Target, the T9SS type A sorting domain-containing protein of Paramuribaculum intestinale: MPDIMVGEGMLTLNAATGKSETFHIYGITGQLIKRLEIKAGDSAQLELQRGVYIVKCSHWARKIMVK

Starting binder, a nanobody (VHH): QVQLQESGGGLVQPGGSLRLSCAASGFTSSDALMSWVRQAPGEGREWVSDIFVLIGATFYADSVKGRFTIARDNVKNTLYLLMDSLKSDDTAVYYCARVDLDSDLDRPGKFHWGQGTQVTVSS

Structure prediction before any mutation:
Amino acid sequence: MPDIMVGEGMLTLNAATGKSETFHIYGITGQLIKRLEIKAGDSAQLELQRGVYIVKCSHWARKIMVK
Amino acid sequence: QVQLQESGGGLVQPGGSLRLSCAASGFTSSDALMSWVRQAPGEGREWVSDIFVLIGATFYADSVKGRFTIARDNVKNTLYLLMDSLKSDDTAVYYCARVDLDSDLDRPGKFHWGQGTQVTVSS
Repeated sequence: MPDIMVGEGMLTLNAATGKSETFHIYGITGQLIKRLEIKAGDSAQLELQRGVYIVKCSHWARKIMVK
Repeated sequence: QVQLQESGGGLVQPGGSLRLSCAASGFTSSDALMSWVRQAPGEGREWVSDIFVLIGATFYADSVKGRFTIARDNVKNTLYLLMDSLKSDDTAVYYCARVDLDSDLDRPGKFHWGQGTQVTVSS
């Protein structure tokens, strides 16, 4: 299962073992902030301004708050 | 029970057009993200387009920008994908997907998927 971790000013994105993952990060009005392809089992970190975002992957979408 | 059912696929010549439909039933939330995703034989799923149901914002993969249009009829509760200038590379099963966004910040929503509709662009 793809996973994320929300930190201060940042978002860590984890692809599941054995499957590459594409994450979409949208702003509060639905604007596309970033699209990232992450190879199976890898992680990436994204610096984000304080705010609310929607993170979407192949399995779920989730509202998050970056402080 | 919630359901998504795609239709409108078929065989079309390069340069042709198709309109896909996705009928949604049983969903009670008004705030959702809906998507079209496609899968060609022997390949993984490829995201095509998103729409935020409530605010109407739309997004497209680079491979389909300018050729495909996502639209929704709120009265019929139906999502559309209008496909123009079709190419052989567009041959795939097209899936409709929906995730509700009404949940609290700590609760991720899972996508609900339709069964797919086949689009074949003959070369």

The site spans target strands carrying Y26, I54, K56 and A61 to M65, along with loops at T29 to L32 and C57 to W60. It mixes hydrophobic surface with the positive charges of K56, R62 and K63. Numbering runs sequentially along each chain, without an antibody scheme. All structures and binding effects here are computed, not measured.

## Variant 1: position 111

What follows from F to E at position 111, in the binder's CDR3 loop?

Prediction: The variant ranks worse than the starting design, which remains the running best. Binder F111 rests against target K56 and W60, whereas the glutamate version has no reliable pose. A negative charge might seem to suit the lysine, but here it apparently cannot make up for the ring's packing.

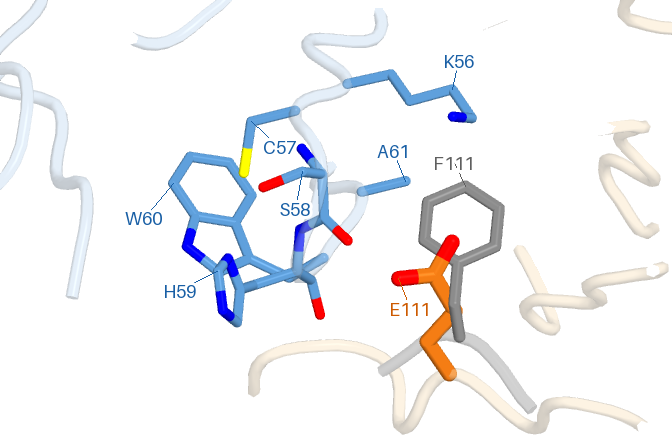
F to E at position 111, with the old side chain gray, the new one orange and target K56 to A61 blue. The close-ups each come from a single predicted structure, whose polar contacts are dashed; a bond that most other predictions lack is treated as absent in the text.

## Variant 2: positions 101 and 111

How does CDR3 take L to F at position 101 with F to L at position 111?

Prediction: The pair is predicted to be harmful and is dropped. Binder L101 touches target I54 and makes a backbone hydrogen bond to K63, while binder F111 covers target K56 and W60. The variant cannot be placed with confidence, although both positions stay hydrophobic. Shape may matter, but neither replacement is isolated.

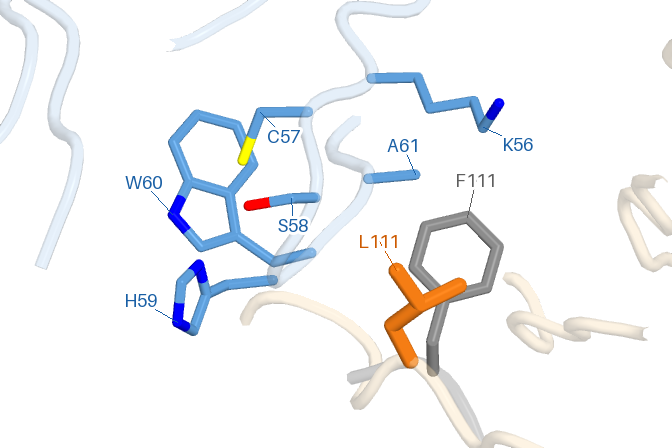
F to L at position 111, near target K56, H59 and W60.

## Variant 3: positions 52, 57 and 109

What about F to G at position 52 and A to F at position 57 in CDR2, plus G to W at position 109 in CDR3?

Prediction: This scores below the running best and is set aside. Binder F52 lies against target Y26, G30 and I54, binder A57 grazes target G30, and binder G109 pairs backbones with target A61. No dependable pose emerges afterward. Removing a packed ring or crowding the backbone pairing could each be responsible.

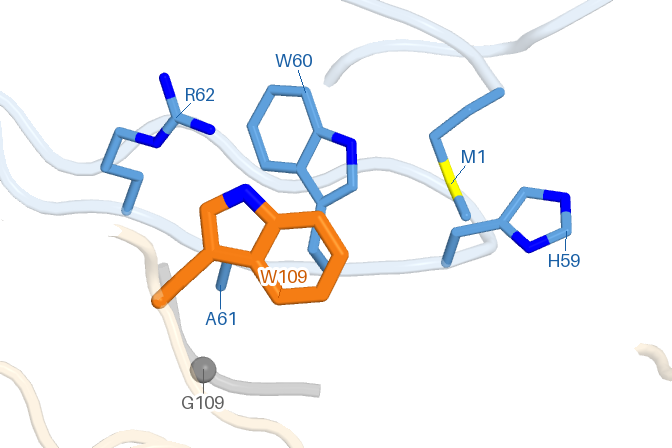
G to W at position 109, beside target W60, A61 and R62.

## Variant 4: positions 103, 108 and 111

Within CDR3, what comes of S to D at position 103, P to F at position 108 and F to D at position 111?

Prediction: The variant ranks about level with the running best and is not kept. The pose shifts. Binder 103 gains a backbone hydrogen bond to target K63, binder 108 leaves target W60 and R62 to skim I64, and binder 111 keeps target W60 but loses K56.

Elsewhere, binder L105 and W113 reach target V52 and H59, respectively. The salt bridge from binder D31 to target K63 goes, as does the backbone pairing with target A61. Gains may offset losses, so a ring at 111 is not essential in every setting.

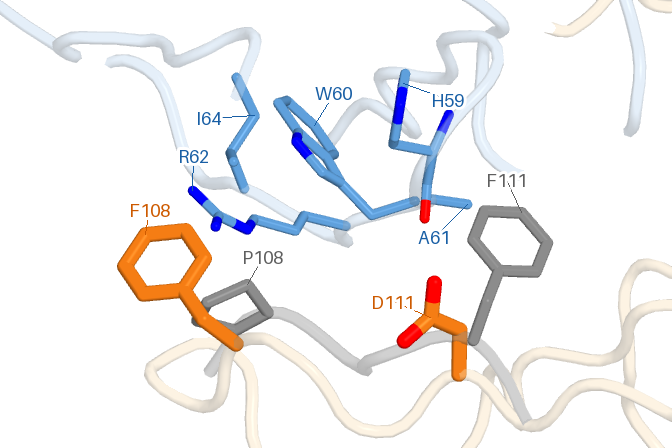
F to D at position 111 and P to F at position 108, near target W60, R62 and I64, with the old binder laid onto the new pose.

## Variant 5: position 105

Does L to V at position 105, in CDR3, make a difference?

Prediction: It is predicted to be harmless, and the running best stands. Leucine touches target K63 and I64, while the shorter valine retains only I64. Binder P108 also slips off target W60. These contacts seem to leave some slack.

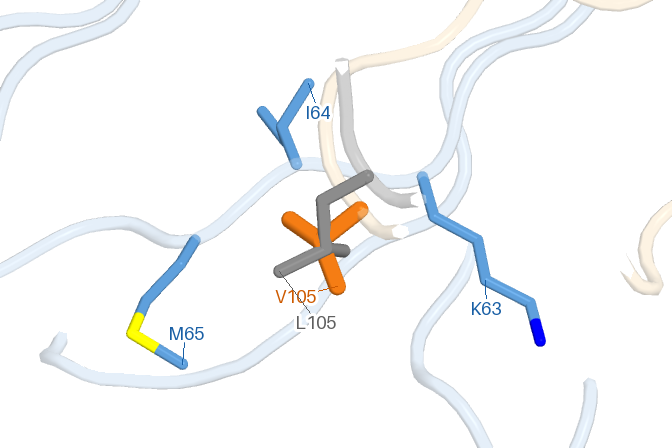
L to V at position 105, beside target K63, I64 and M65.

## Variant 6: positions 101 and 105

How do L to F at position 101 and L to F at position 105 fare in CDR3?

Prediction: They score about the same as the running best and are not retained. Binder F101 keeps target I54 and packs against A61 and K63, without leucine's backbone hydrogen bond. Binder F105 adds target V52 and M65. Binder W47 gains target K56, while binder V99 loses target A61. Broader hydrophobic contact need not raise the ranking.

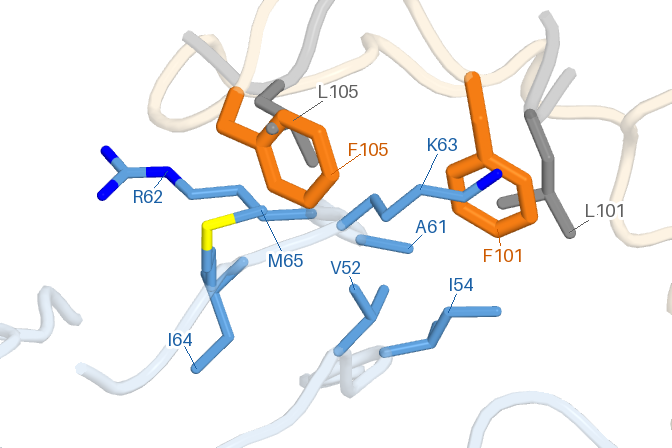
L to F at positions 101 and 105, among target V52, I54 and A61 to M65.

## Variant 7: position 53

What does V to T at position 53 do in CDR2?

Prediction: The replacement is predicted to be tolerated, leaving the running best unchanged. Neither of these similarly shaped side chains steadily touches the target, which may explain the result. The backbone hydrogen bond to target K63 passes from binder L101 to D102, and binder L105 reaches target M65.

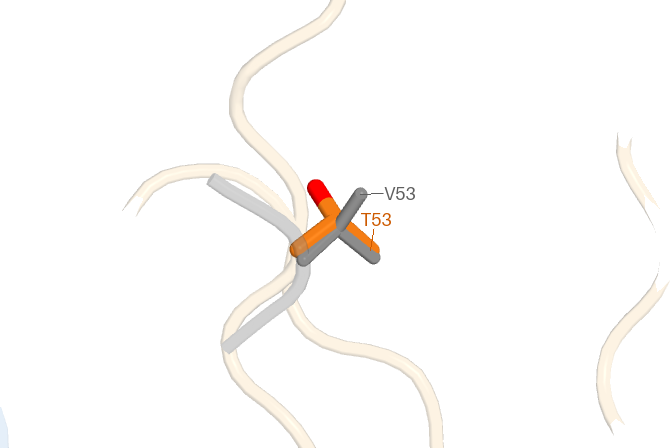
V to T at position 53, with no target residue close enough to draw.

## Variant 8: positions 35, 101 and 109

What happens with S to R at position 35 in CDR1, plus L to I at position 101 and G to L at position 109 in CDR3?

Prediction: The combination ranks worse and is discarded. Beforehand, binder S35 sits just within reach of target K56, and binder L101 and G109 engage target I54, K63 and A61. The new pose is uncertain. Arginine could repel the lysine, or the CDR3 replacements could disturb the backbone bonds.

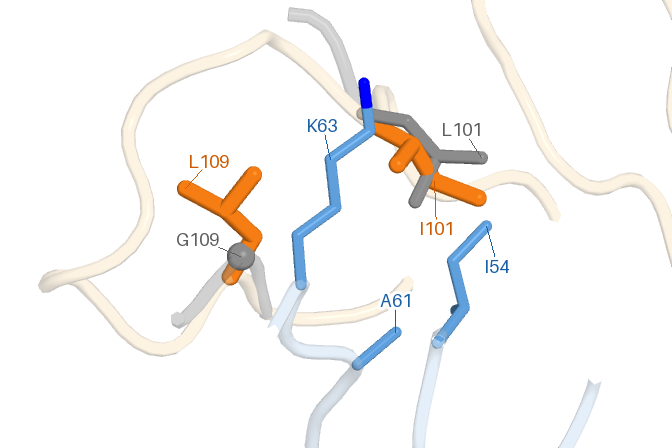
L to I at position 101 and G to L at position 109, near target I54, A61 and K63.

## Variant 9: position 59

Where does F to S at position 59, in CDR2, leave the design?

Prediction: It scores above the starting design and becomes the running best. Phenylalanine lies across target Y26, G30, Q31 and L32, whereas serine only brushes Y26 and L32. The contacts do not explain the gain, though the bulky ring may fit awkwardly against this loop.

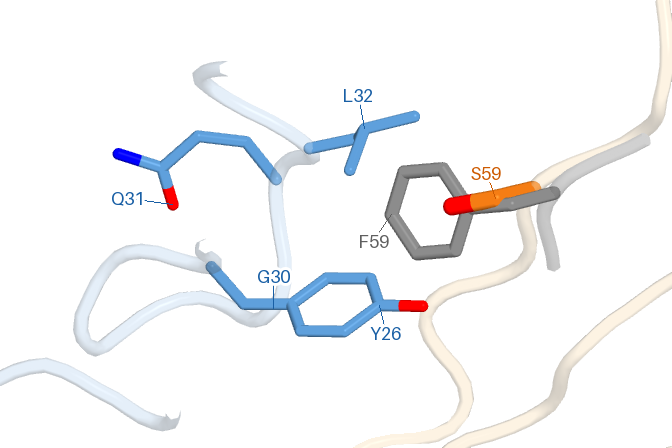
F to S at position 59, facing target Y26, G30, Q31 and L32.

## Variant 10: positions 50 and 59

How does CDR2 respond to D to F at position 50 with S to V at position 59?

Prediction: The variant ranks far worse, so the running best keeps D50 and S59. Binder D50 hydrogen-bonds to target Y26 and forms a salt bridge with K56, while binder S59 makes little contact. No trustworthy pose remains. Phenylalanine can supply neither polar bond, a likely cause, although valine may contribute.

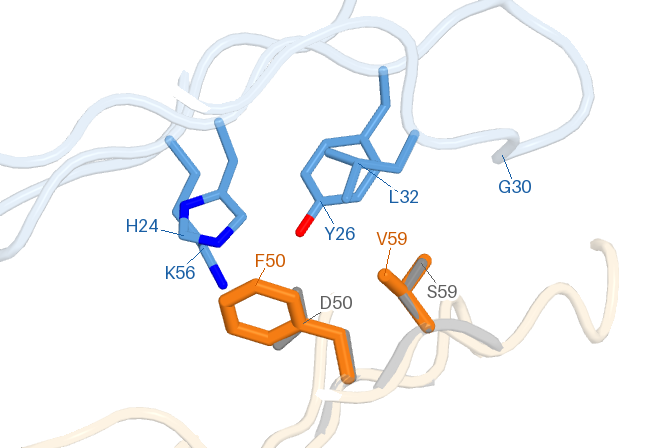
D to F at position 50 and S to V at position 59, laid onto the earlier pose near target Y26, L32 and K56.

## Variant 11: positions 108 and 109

What results from P to Y at position 108 and G to A at position 109, in CDR3?

Prediction: The pair is predicted to be advantageous, and both join the running best. Tyrosine preserves proline's packing with target W60 and R62, adds D3, and hydrogen-bonds to R62 and the I4 backbone. Alanine maintains the backbone pairing with target A61. A ring with a polar tip plausibly suits this mixed surface, but the credit belongs to the pair.

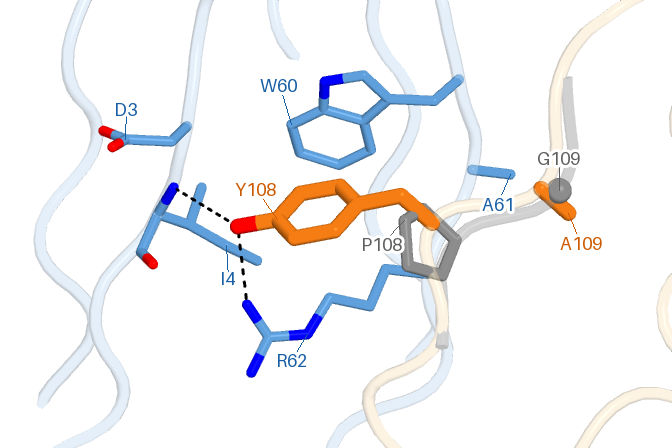
P to Y at position 108 and G to A at position 109, by target D3, I4 and W60 to R62.

## Variant 12: positions 31, 108 and 110

What if D to V at position 31 in CDR1 accompanies Y to V at position 108 and K to W at position 110 in CDR3?

Prediction: The ranking hardly moves, and none is kept. Binder 31 loses what is by now a faint touch on target K63. Binder V108 holds target W60 and R62 but lacks tyrosine's hydrogen bonds, and binder D106 stops packing against target R62. In possible compensation, binder W110 settles against target M1, H59 and W60, where lysine made little contact, and binder S103 gains a backbone hydrogen bond to target K63.

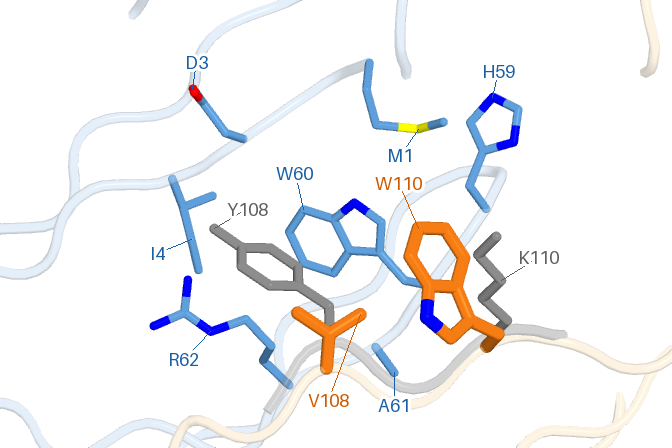
Y to V at position 108 and K to W at position 110, near target M1, H59, W60 and R62.

## Variant 13: positions 105 and 106

How do L to M at position 105 and D to E at position 106 play out in CDR3?

Prediction: They score level with the running best, which stays. Methionine keeps target K63 and I64, adding V52 and a backbone hydrogen bond to R62. The longer glutamate only grazes target R62, giving up aspartate's salt bridge there and its backbone bonds to R62 and K63. The effects may cancel.

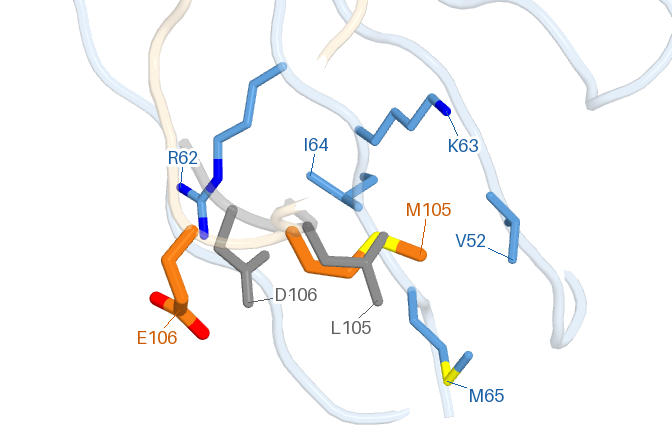
L to M at position 105 and D to E at position 106, beside target V52 and R62 to M65.

## Variant 14: positions 105 and 106 again

And L to I at position 105 with D to P at position 106?

Prediction: This pair is predicted to be tolerated but is not adopted. Isoleucine has no stable target contact, and proline merely skims target R62 and K63. Binder Y108 gains packing with target I4. So much is lost that the contacts do not readily explain the tie.

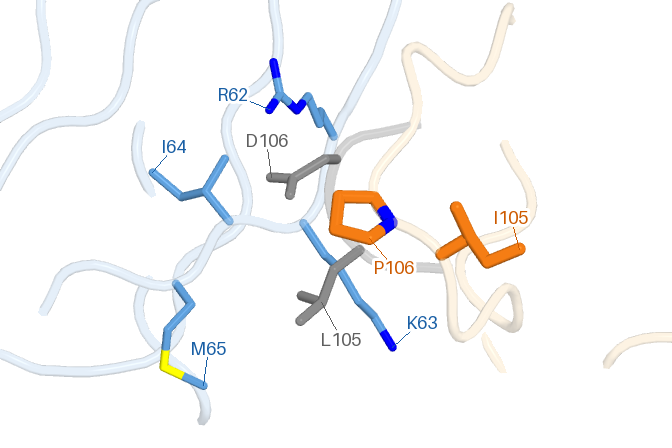
L to I at position 105 and D to P at position 106, along target R62 to M65.

## Variant 15: positions 52 and 107

What is the effect of F to L at position 52 in CDR2 with R to K at position 107 in CDR3?

Prediction: Together they are predicted to be damaging, and the running best holds. Leucine retains target G30 and I54 but loses Y26, while binder 107 stays on the fringe of target A61 and R62. Binder D50 gains packing with target K56, and binder S59 a hydrogen bond to target Y26. Lost aromatic packing is the likelier cause, though it is not tested alone.

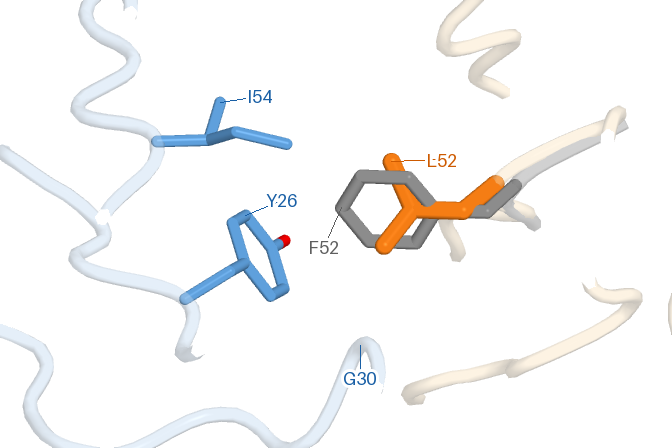
F to L at position 52, facing target Y26, G30 and I54.

## Variant 16: positions 35, 50 and 111

Across the three CDRs, what follows from S to K at position 35, D to L at position 50 and F to R at position 111?

Prediction: The variant scores far below the running best and is dropped. No convincing pose is found. All three original residues lie near target K56, so removing its salt-bridge partner while adding positive charges probably creates repulsion. Losing the hydrogen bond to target Y26 and the ring against target W60 may add to the cost.

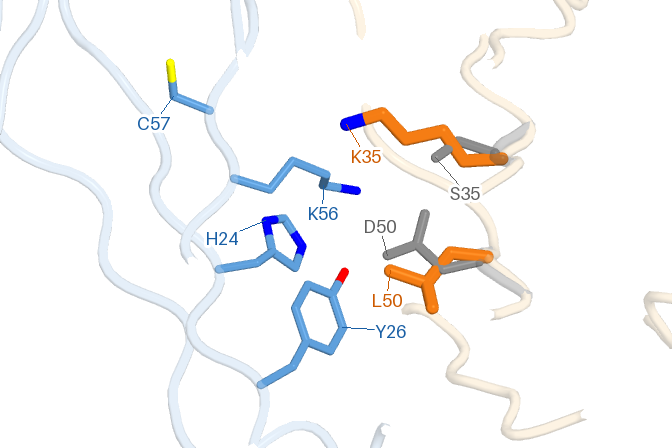
D to L at position 50 and S to K at position 35, laid onto the earlier pose near target Y26 and K56.

## Variant 17: positions 55, 57 and 103

What comes of I to T at position 55 and A to H at position 57 in CDR2, plus S to D at position 103 in CDR3?

Prediction: The variant ranks better and becomes the running best. Threonine keeps isoleucine's contact with target T29, histidine extends alanine's contact with target G30 to T29 and Q31, and both hydrogen-bond to the T29 backbone. Binder D103 turns a glancing contact with target K63 into a salt bridge.

Binder L105 takes over a backbone bond to target R62 from binder D106, which also loses its packing there and its backbone pairing with target K63. Binder Y108 adds packing with target I4. Better polar matching may explain the gain, but no replacement is isolated.

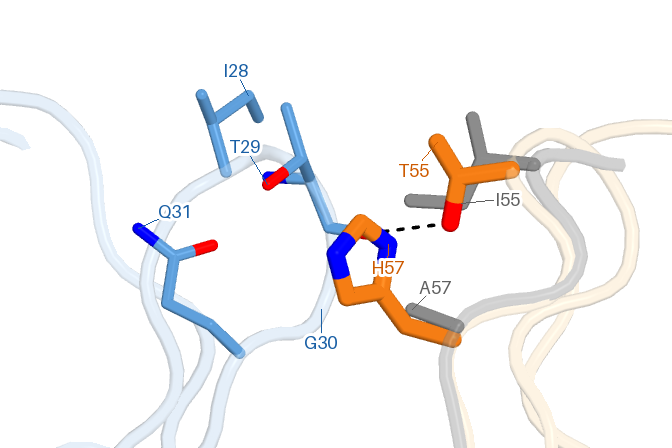
I to T at position 55 and A to H at position 57, against target I28 to Q31.

## The resulting design

Variant 17 is the overall best, ranking far better than the start, with a confidently predicted interface. It carries the new binder residues T55, H57, S59, D103, Y108 and A109.

Final sequence: QVQLQESGGGLVQPGGSLRLSCAASGFTSSDALMSWVRQAPGEGREWVSDIFVLTGHTSYADSVKGRFTIARDNVKNTLYLLMDSLKSDDTAVYYCARVDLDDDLDRYAKFHWGQGTQVTVSS

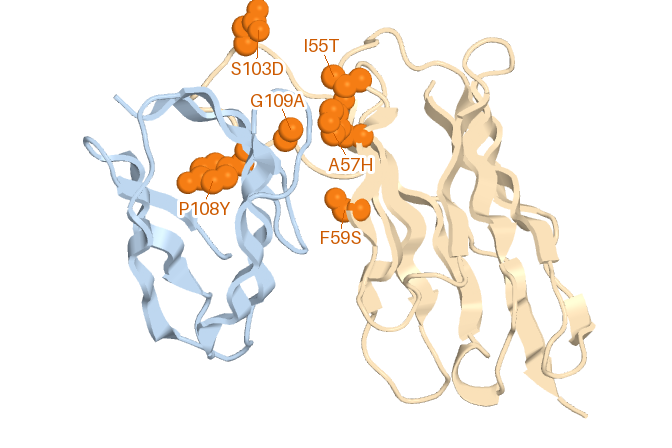
The whole final complex, with the target pale blue, the binder pale orange and side chains that differ from the start as orange spheres.

## What this target wants

At the center, the predictions favor binder D50 for polar bonds to target Y26 and K56, flanked by aromatic packing from binder F52 on target Y26 and I54 and from binder F111 on target K56 and W60. Toward the target's T29 loop, they favor hydrogen-bonding residues at binder 55 and 57, and serine over phenylalanine at binder 59.

Along target A61 to I64, the favored binder has tyrosine at 108, a small residue at 109 that preserves backbone pairing, and an acid at 103 facing target K63. Binder positions 53, 105 and 106 tolerate the replacements tried.

The predictions argue against hydrophobic residues at binder 50, positive charges near target K56, bulk at binder 109, and removing the ring at binder 52 or, in most settings, 111. Most of these preferences are inferred from combined replacements, so they are less certain for any single position.